Engineer: The target is adenosylmethionine decarboxylase from Vibrionaceae.

Target sequence: MDSRGYHYLIDIKTESPHLNNEKALKDNFNDILNESEFNVVGFLDKKFEGGGGGVTGVFLLSESHLSYHTYPENNYISIDLYTCGKEPKNEDLNKIKIAFSPIEKINISRVERGINGTETKTS

Starting minibinder: SMEKLNKEELIELAYKLYDELGFEYDKNGEPDYEDMAFIIAQNLVYMGLSEEEKEKQIKEISKEFPEGFYEELKEFYKGVKKVMAQ

This is the structural model for those sequences.
Amino acid sequence: MDSRGYHYLIDIKTESPHLNNEKALKDNFNDILNESEFNVVGFLDKKFEGGGGGVTGVFLLSESHLSYHTYPENNYISIDLYTCGKEPKNEDLNKIKIAFSPIEKINISRVERGINGTETKTS
Amino acid sequence: SMEKLNKEELIELAYKLYDELGFEYDKNGEPDYEDMAFIIAQNLVYMGLSEEEKEKQIKEISKEFPEGFYEELKEFYKGVKKVMAQ
């Protein structure tokens, strides 16, 4: 039984106009996930009043989750994609990059999870 | 900057931006060519060129990169352009 999981930590500095737009954020991620091998089973979000209208969203996936937190006042979004077994394809990550263009800076960290001899790689 | 760049200047800028955006080189010193295509596409979308000129640049730039780069650059260009229009 493969108990390995992978945590993709994605940080983007972006001039995207959508960082305070709940619907645009939801629709963009939903489209990405629906075109992926992941299956969406639930979703919840909240827009906060301060700081330019930051949005937090979480997609529950059949074997994983995707969450995001936006900080429009800082032109910033953090995205967590935790997967059990299956990893996102490069195509999935490319669609995230496209959705938040123009990107000024991006960092993607991949952390392998699990007990059996897994090592964490940091950039 | 909306400065109009020729092919060589855009490629040079793309390598500069590759480093500044935090992308990594592989163990052989090669960039991730999908990320290079993304950087070039992003810059082309916002550059003050006509669509015809941008299409020509996509073709000419792709000749300087490995096989398959043209299709990747085209796909990124279409995607970024679509997002810009939203």
């Amino acid at each position: 039984m493969d108990s390995r999981g992978y945590h993709y930590l994605i940080d983007i500095k972006t001039e995207s106009p959508h960082l305070n737009n709940e619907k645009a954020l939801k629709d963009n991620f939903n489209d990405i996930l629906n075109e992926s091998e992941f299956n969406v089973v639930g979703f919840l979000d909240k827009k906060f009043e301060g700081g330019g209208g930051g949005v937090t969203g979480v997609f529950l996936l059949s074997e994983s989750h995707l969450s995001y937190h936006t900080y429009p006042e800082n032109n910033y979004i953090s995205i967590d994609l935790y997967t059990c077994g299956k990893e996102p394809k490069n195509e999935d990550l490319n669609k995230i990059k496209i959705a938040f263009s123009p990107i000024e800076k991006i960092n993607i960290s991949r952390v392998e999870r699990g007990i059996n001899g897994t090592e964490t790689k940091t950039s | 900057s909306m400065e109009k760049l020729n092919k060589e200047e855009l490629i040079e800028l793309a390598y500069k931006l590759y480093d500044e955006l935090g992308f990594e080189y592989d163990k052989n010193g090669e960039p991730d060519y999908e990320d290079m295509a993304f950087i070039i596409a992003q810059n082309l979308v916002y550059m003050g060129l006509s669509e015809e000129e941008k299409e020509k640049q996509i073709k000419e730039i792709s000749k300087e990169f490995p096989e398959g780069f043209y299709e990747e650059l085209k796909e990124f260009y279409k995607g970024v352009k679509k997002v810009m229009a939203q």

All structures and binding outcomes here are predictions from modeled complexes, not measurements.

Binder V83, in helix 4, rests against target I98 and A99. Is V83T enhancing, neutral or detrimental?

Analyst: Neutral for predicted affinity, so valine stays. Threonine hydrogen-bonds to the target's I98 backbone, perhaps offsetting lost nonpolar contact.

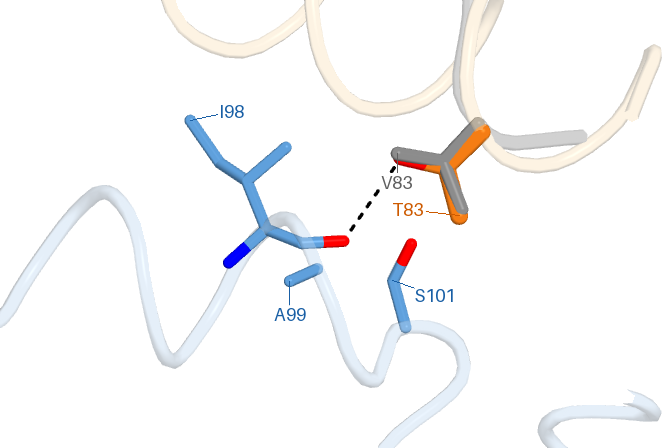
V83T beside target I98, A99 and S101, with the old side chain gray, the new one orange and target residues blue. These views use one predicted model apiece and draw its polar contacts as dashes; a bond that most other predictions lack is treated as absent in the text.

Engineer: Binder E34 hydrogen-bonds to target N94, F38 lies against K97, S101 and I103, and F76 against N94 and I98. Is the effect of E34D, F38D, F76L and V83I positive, negative or null?

Analyst: Negative, as predicted, with no reliable placement on the target. Losing both aromatic rings plausibly strips away nonpolar packing, though no substitution is isolated.

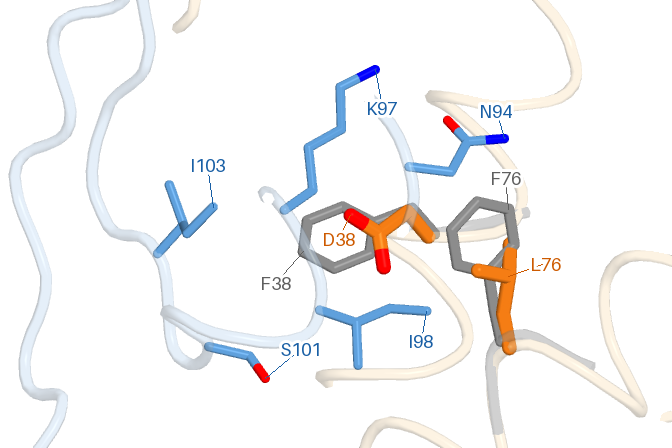
F38D and F76L overlaid on the earlier pose, with target N94, K97, I98, S101 and I103.

Engineer: Binder V80 touches target S101, while loop residue E24 has no steady partner. Is E24V with E34R, F38L and V80F an upgrade?

Analyst: No, a predicted downgrade, and the binding geometry is uncertain. Shrinking position 38 while enlarging 80 may spoil the fit, but the charge changes could also matter.

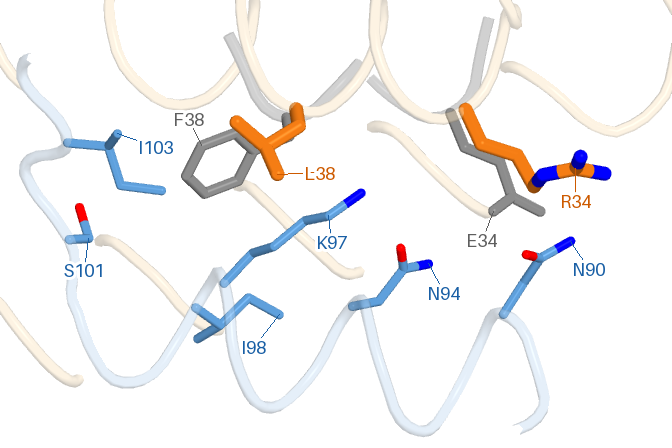
F38L and E34R with target N90, N94, K97, I98, S101 and I103.

Engineer: The binder's terminal Q86 grazes target H18 and N28. Do V80T and Q86T strengthen binding?

Analyst: No, modeled binding weakens, and no clear arrangement emerges. A hydroxyl may be unwelcome at position 80, although Q86T could share the blame.

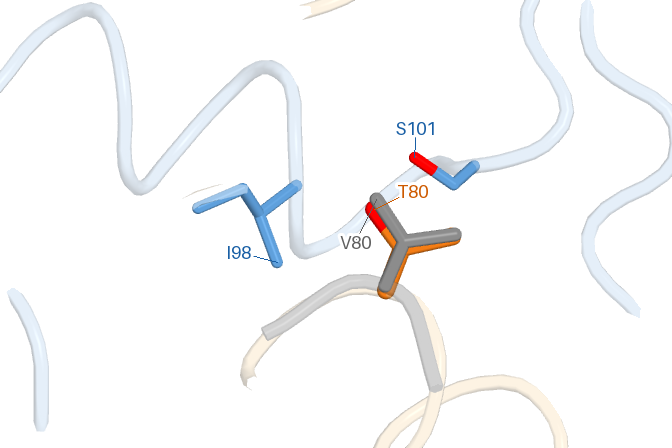
V80T beside target I98 and S101.

Engineer: Binder E20, in helix 1, just brushes target K105. E20S: keep or toss?

Analyst: Either, since predicted binding hardly moves; glutamate stays. Serine makes the same faint contact, suggesting the charge contributes little.

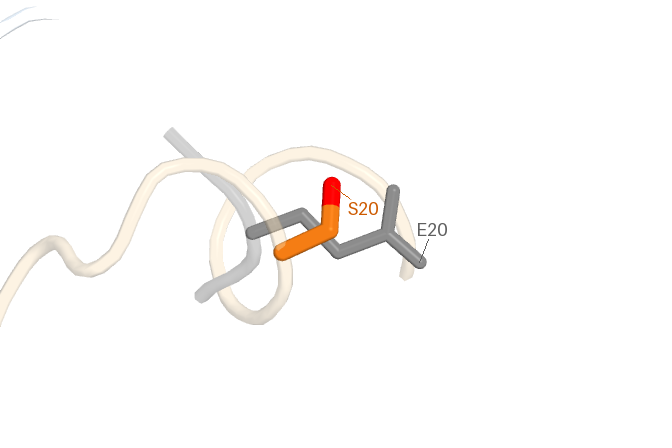
E20S, with no target residue near enough to draw.

Engineer: Tell me if V80I, at the binder's helix 4 contact with target S101, compromises binding.

Analyst: It doesn't; predicted binding strengthens, making this the best design so far. Isoleucine reaches target I98 as well as S101, so its extra carbon probably extends the hydrophobic packing. Binder Q42 also gains a hydrogen bond to S101, while F38 loses touch with that serine.

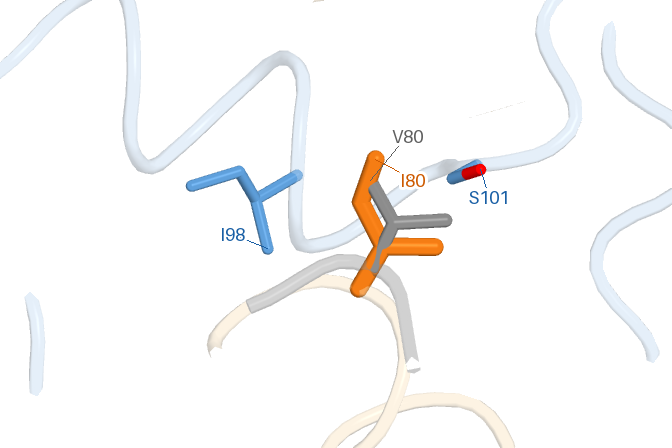
V80I beside target I98 and S101.

Engineer: Binder L21 lies along target I103, E104 and K105. Binder Q42 and Y46 touch target P102, and Q42 hydrogen-bonds to S101 and the I103 backbone. How would you classify L21Y, Q42E, Y46K and V83E together?

Analyst: Detrimental in the prediction, with no dependable pose. Glutamate lacks glutamine's hydrogen-bond donor, and V83E puts charge by a nonpolar patch. Either could hurt, as could tyrosine's bulk.

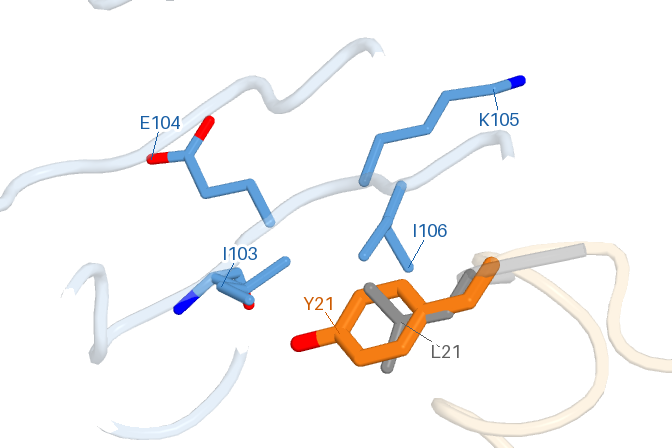
L21Y overlaid on the earlier pose, with target I103, E104, K105 and I106.

Engineer: Binder E34 now only skims target N90 and N94. Is the effect of L21K, E34D, I80V and V83T positive, negative or null?

Analyst: About null, as computed, so none is adopted. Binder K21 touches target E104 and hydrogen-bonds to its backbone, D34 bonds to N94, and T83 to the I98 backbone. Binder M84 gains contact with S101, but V80 loses I98 and Q42 loses its S101 bond. The gains and losses may cancel.

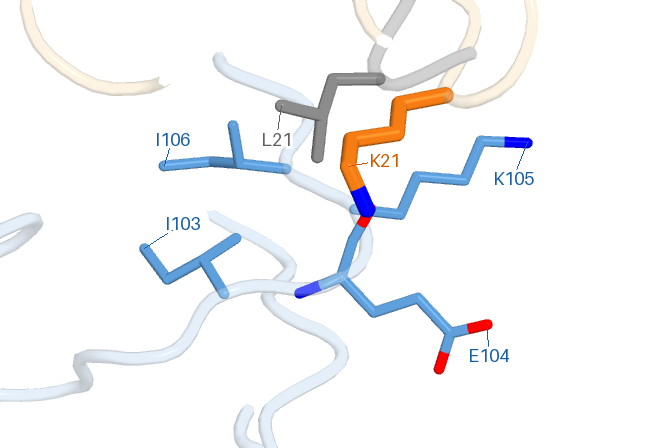
L21K beside target I103, E104, K105 and I106.

Engineer: Binder F23, in a loop, leans on target I106. Is F23G an upgrade when combined with Q42N, F76H and V83L at the helical contacts?

Analyst: No, a large predicted downgrade, without a trustworthy pose. Glycine removes a side chain, asparagine shortens the amide's reach, and histidine makes a packing site more polar. Together they probably undermine several parts of the interface.

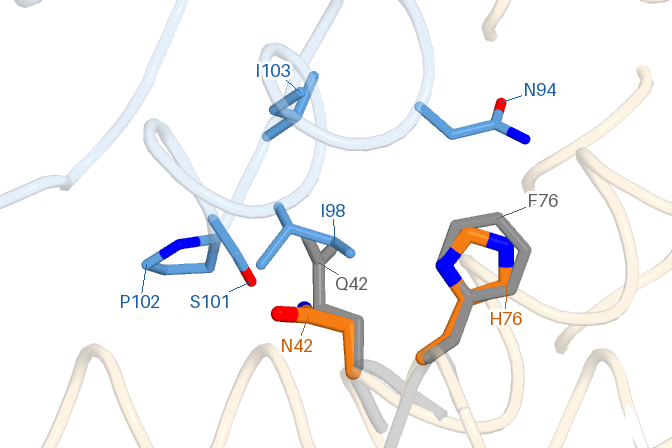
Q42N and F76H overlaid on the earlier pose, with target N94, I98, S101, P102 and I103.

Engineer: Binder I80 spans target I98 and S101, while E34 hardly reaches N94. Do E34D and I80V by themselves strengthen binding?

Analyst: No, binding is predicted to weaken. D34 hydrogen-bonds to target N94, but V80 retains only S101. The added bond apparently fails to make up for the lost packing.

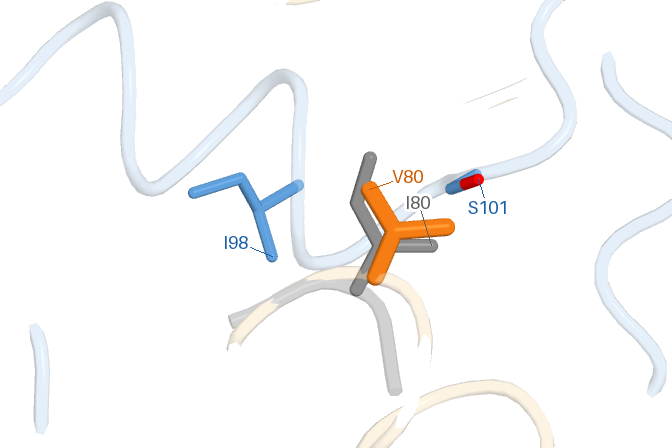
I80V beside target I98 and S101.

Engineer: Binder L49 sits in a loop with no lasting target contact. E34D, L49R, I80V and V83T: keep or toss?

Analyst: Toss; expected binding worsens, and the placement is too uncertain for contacts to explain why. E34D with I80V already fares worse, so L49R cannot be singled out.

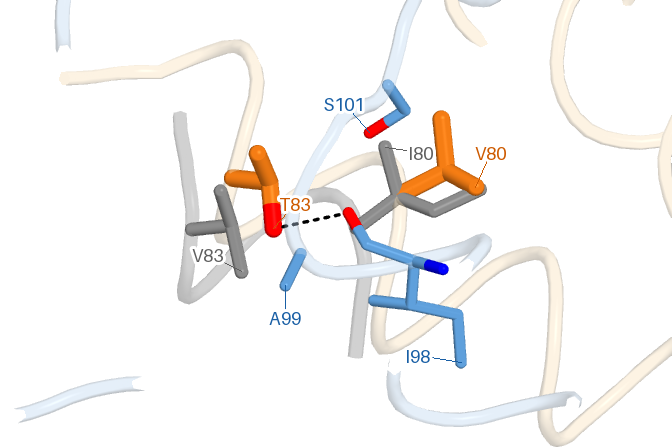
V83T and I80V with target I98, A99 and S101.

Engineer: Binder Q42 holds the target's S101 to I103 loop, and F76 meets the helix at N94 and I98. Tell me if Q42Y with F76T compromises binding.

Analyst: Yes, predicted binding suffers badly, and no convincing complex forms. Tyrosine may crowd the loop and forfeit the amide's bonds, while threonine probably covers too little of the helix.

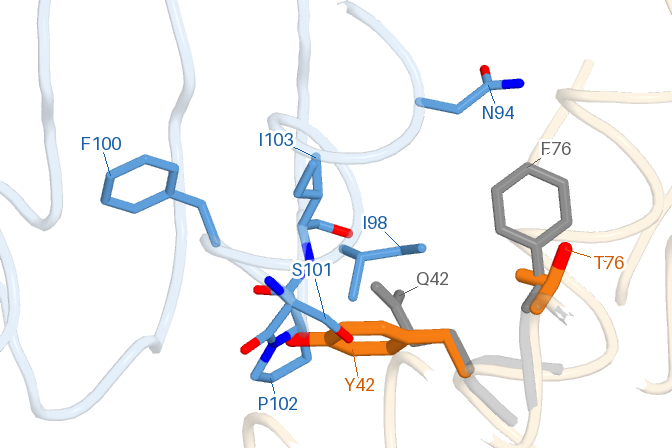
Q42Y and F76T overlaid on the earlier pose, with target N94, I98, F100, S101, P102 and I103.

Engineer: Binder L21, in helix 1, meets target I103 and strand residues E104 and K105. Is L21I with I80V enhancing, neutral or detrimental?

Analyst: Strongly enhancing in the prediction, and now the best design so far. I21 sits against target E104 and K105, with the backbone bond to I106 also seen at the start. Binder E20 gains a backbone hydrogen bond to K105, F23 reaches K97, and F38 regains S101, though Q42 loses its S101 bond. V80 touches both I98 and S101.

Because I80V restores the original valine, L21I alone accounts for the gain over the start. Its branching near the backbone may seat the binder better along the strand.

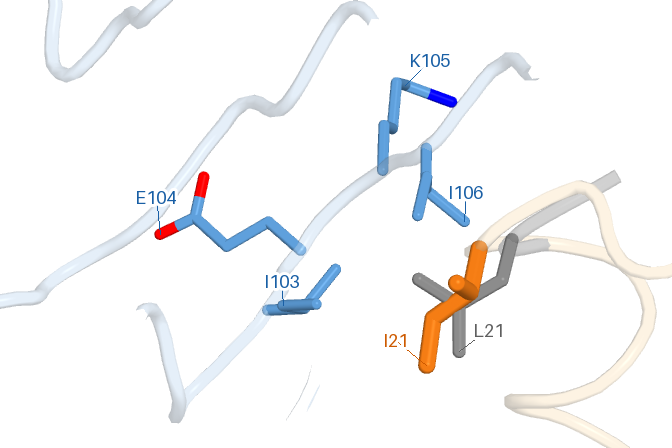
L21I beside target I103, E104, K105 and I106.

Engineer: In this design, binder E34 in helix 2 hydrogen-bonds to target N94. Is the effect of E34D alone positive, negative or null?

Analyst: Negative for computed affinity, so glutamate stays. Aspartate scarcely reaches N94, probably being too short here. It does make that bond in earlier variants, so its reach seems to depend on how the binder sits.

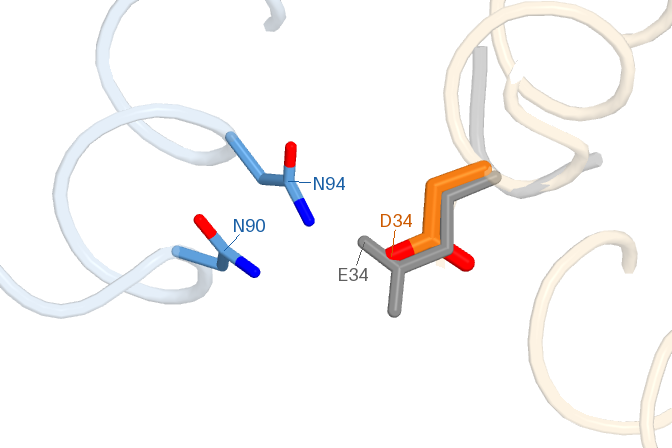
E34D beside target N90 and N94.

Engineer: Binder E24 still has no consistent target contact. Is E24Q an upgrade?

Analyst: More of a predicted sidegrade, and it is not retained. Glutamine touches target T122 and S123 and hydrogen-bonds to the T122 backbone. That chain end may be too mobile to offer much.

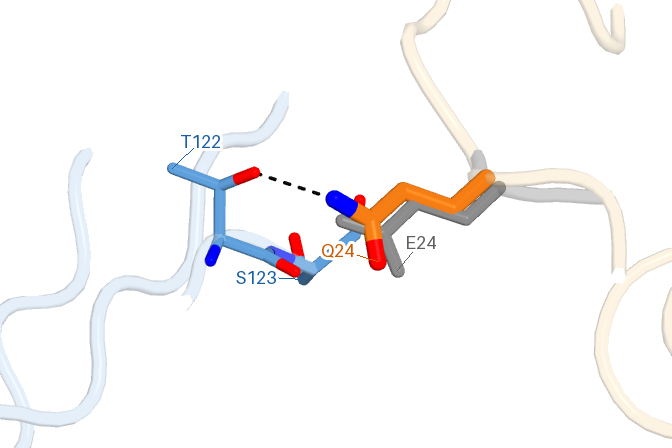
E24Q beside target T122 and S123.

Engineer: Binder Y25, in a loop, and M36, in helix 2, have no stable target partners. Y46 touches target P102, and V83 touches I98 and A99. Do Y25R, M36L, Y46K and V83T strengthen binding?

Analyst: Yes, modeled binding strengthens, and all four are carried forward. K46 keeps the P102 contact and adds a salt bridge to target E15. T83 hydrogen-bonds to the I98 backbone and touches A99, while binder M84 gains P102. R25 and L36 remain without steady contacts. The salt bridge is a plausible cause, but no variant isolates it, and Y46K also appears in an earlier losing combination.

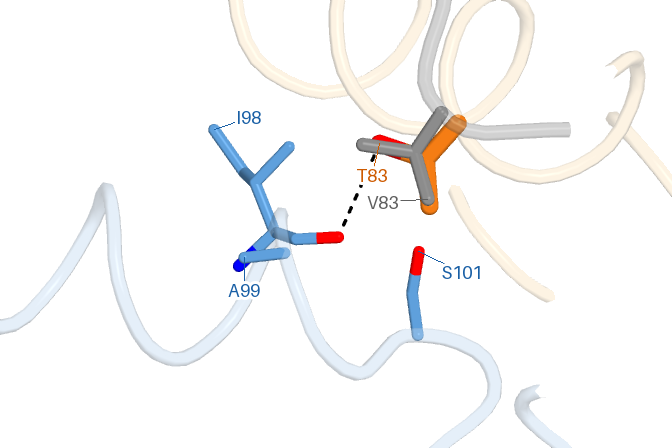
V83T beside target I98, A99 and S101.

Engineer: Which design is best overall?

Analyst: That one, carrying L21I, Y25R, M36L, Y46K and V83T. It is predicted to bind far better than the start, with a confidently modeled interface.

Final sequence: SMEKLNKEELIELAYKLYDEIGFERDKNGEPDYEDLAFIIAQNLVKMGLSEEEKEKQIKEISKEFPEGFYEELKEFYKGVKKTMAQ

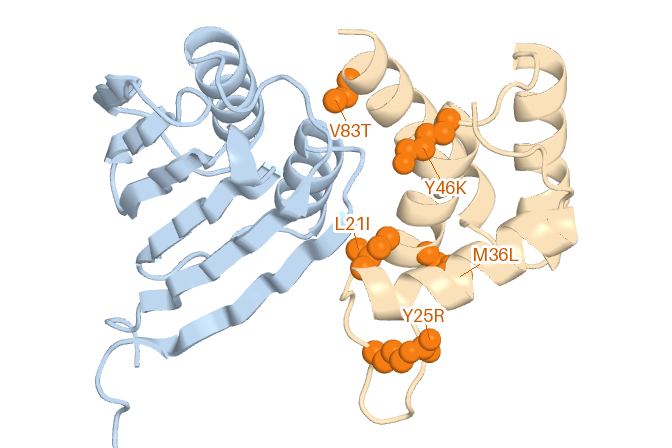
The final complex, with the target pale blue, the binder pale orange and side chains that differ from the start as orange spheres.

Engineer: What does this target want from a binder?

Analyst: The predictions favor nonpolar packing along the target's helix, loop and strand from N94 to I106. On the binder, that means isoleucine at 21 against the strand, phenylalanines at 23, 38 and 76, and valine or isoleucine at 80. Isoleucine at 80 helps the starting design but is untested alongside I21.

Around that core, they favor polar side chains with enough reach: binder E34 for target N94, D35 for a salt bridge with K97, Q42 for the I103 backbone, and K46 for E15. D35 is never varied, so its role rests on the modeled contact. Position 83 accepts valine or threonine.

They disfavor shortening E34 in the I21 design, and combinations that replace the phenylalanines or Q42, or put a polar or aromatic residue at 80, although individual blame there is uncertain. Extra contact with the target's tail brings no clear predicted benefit.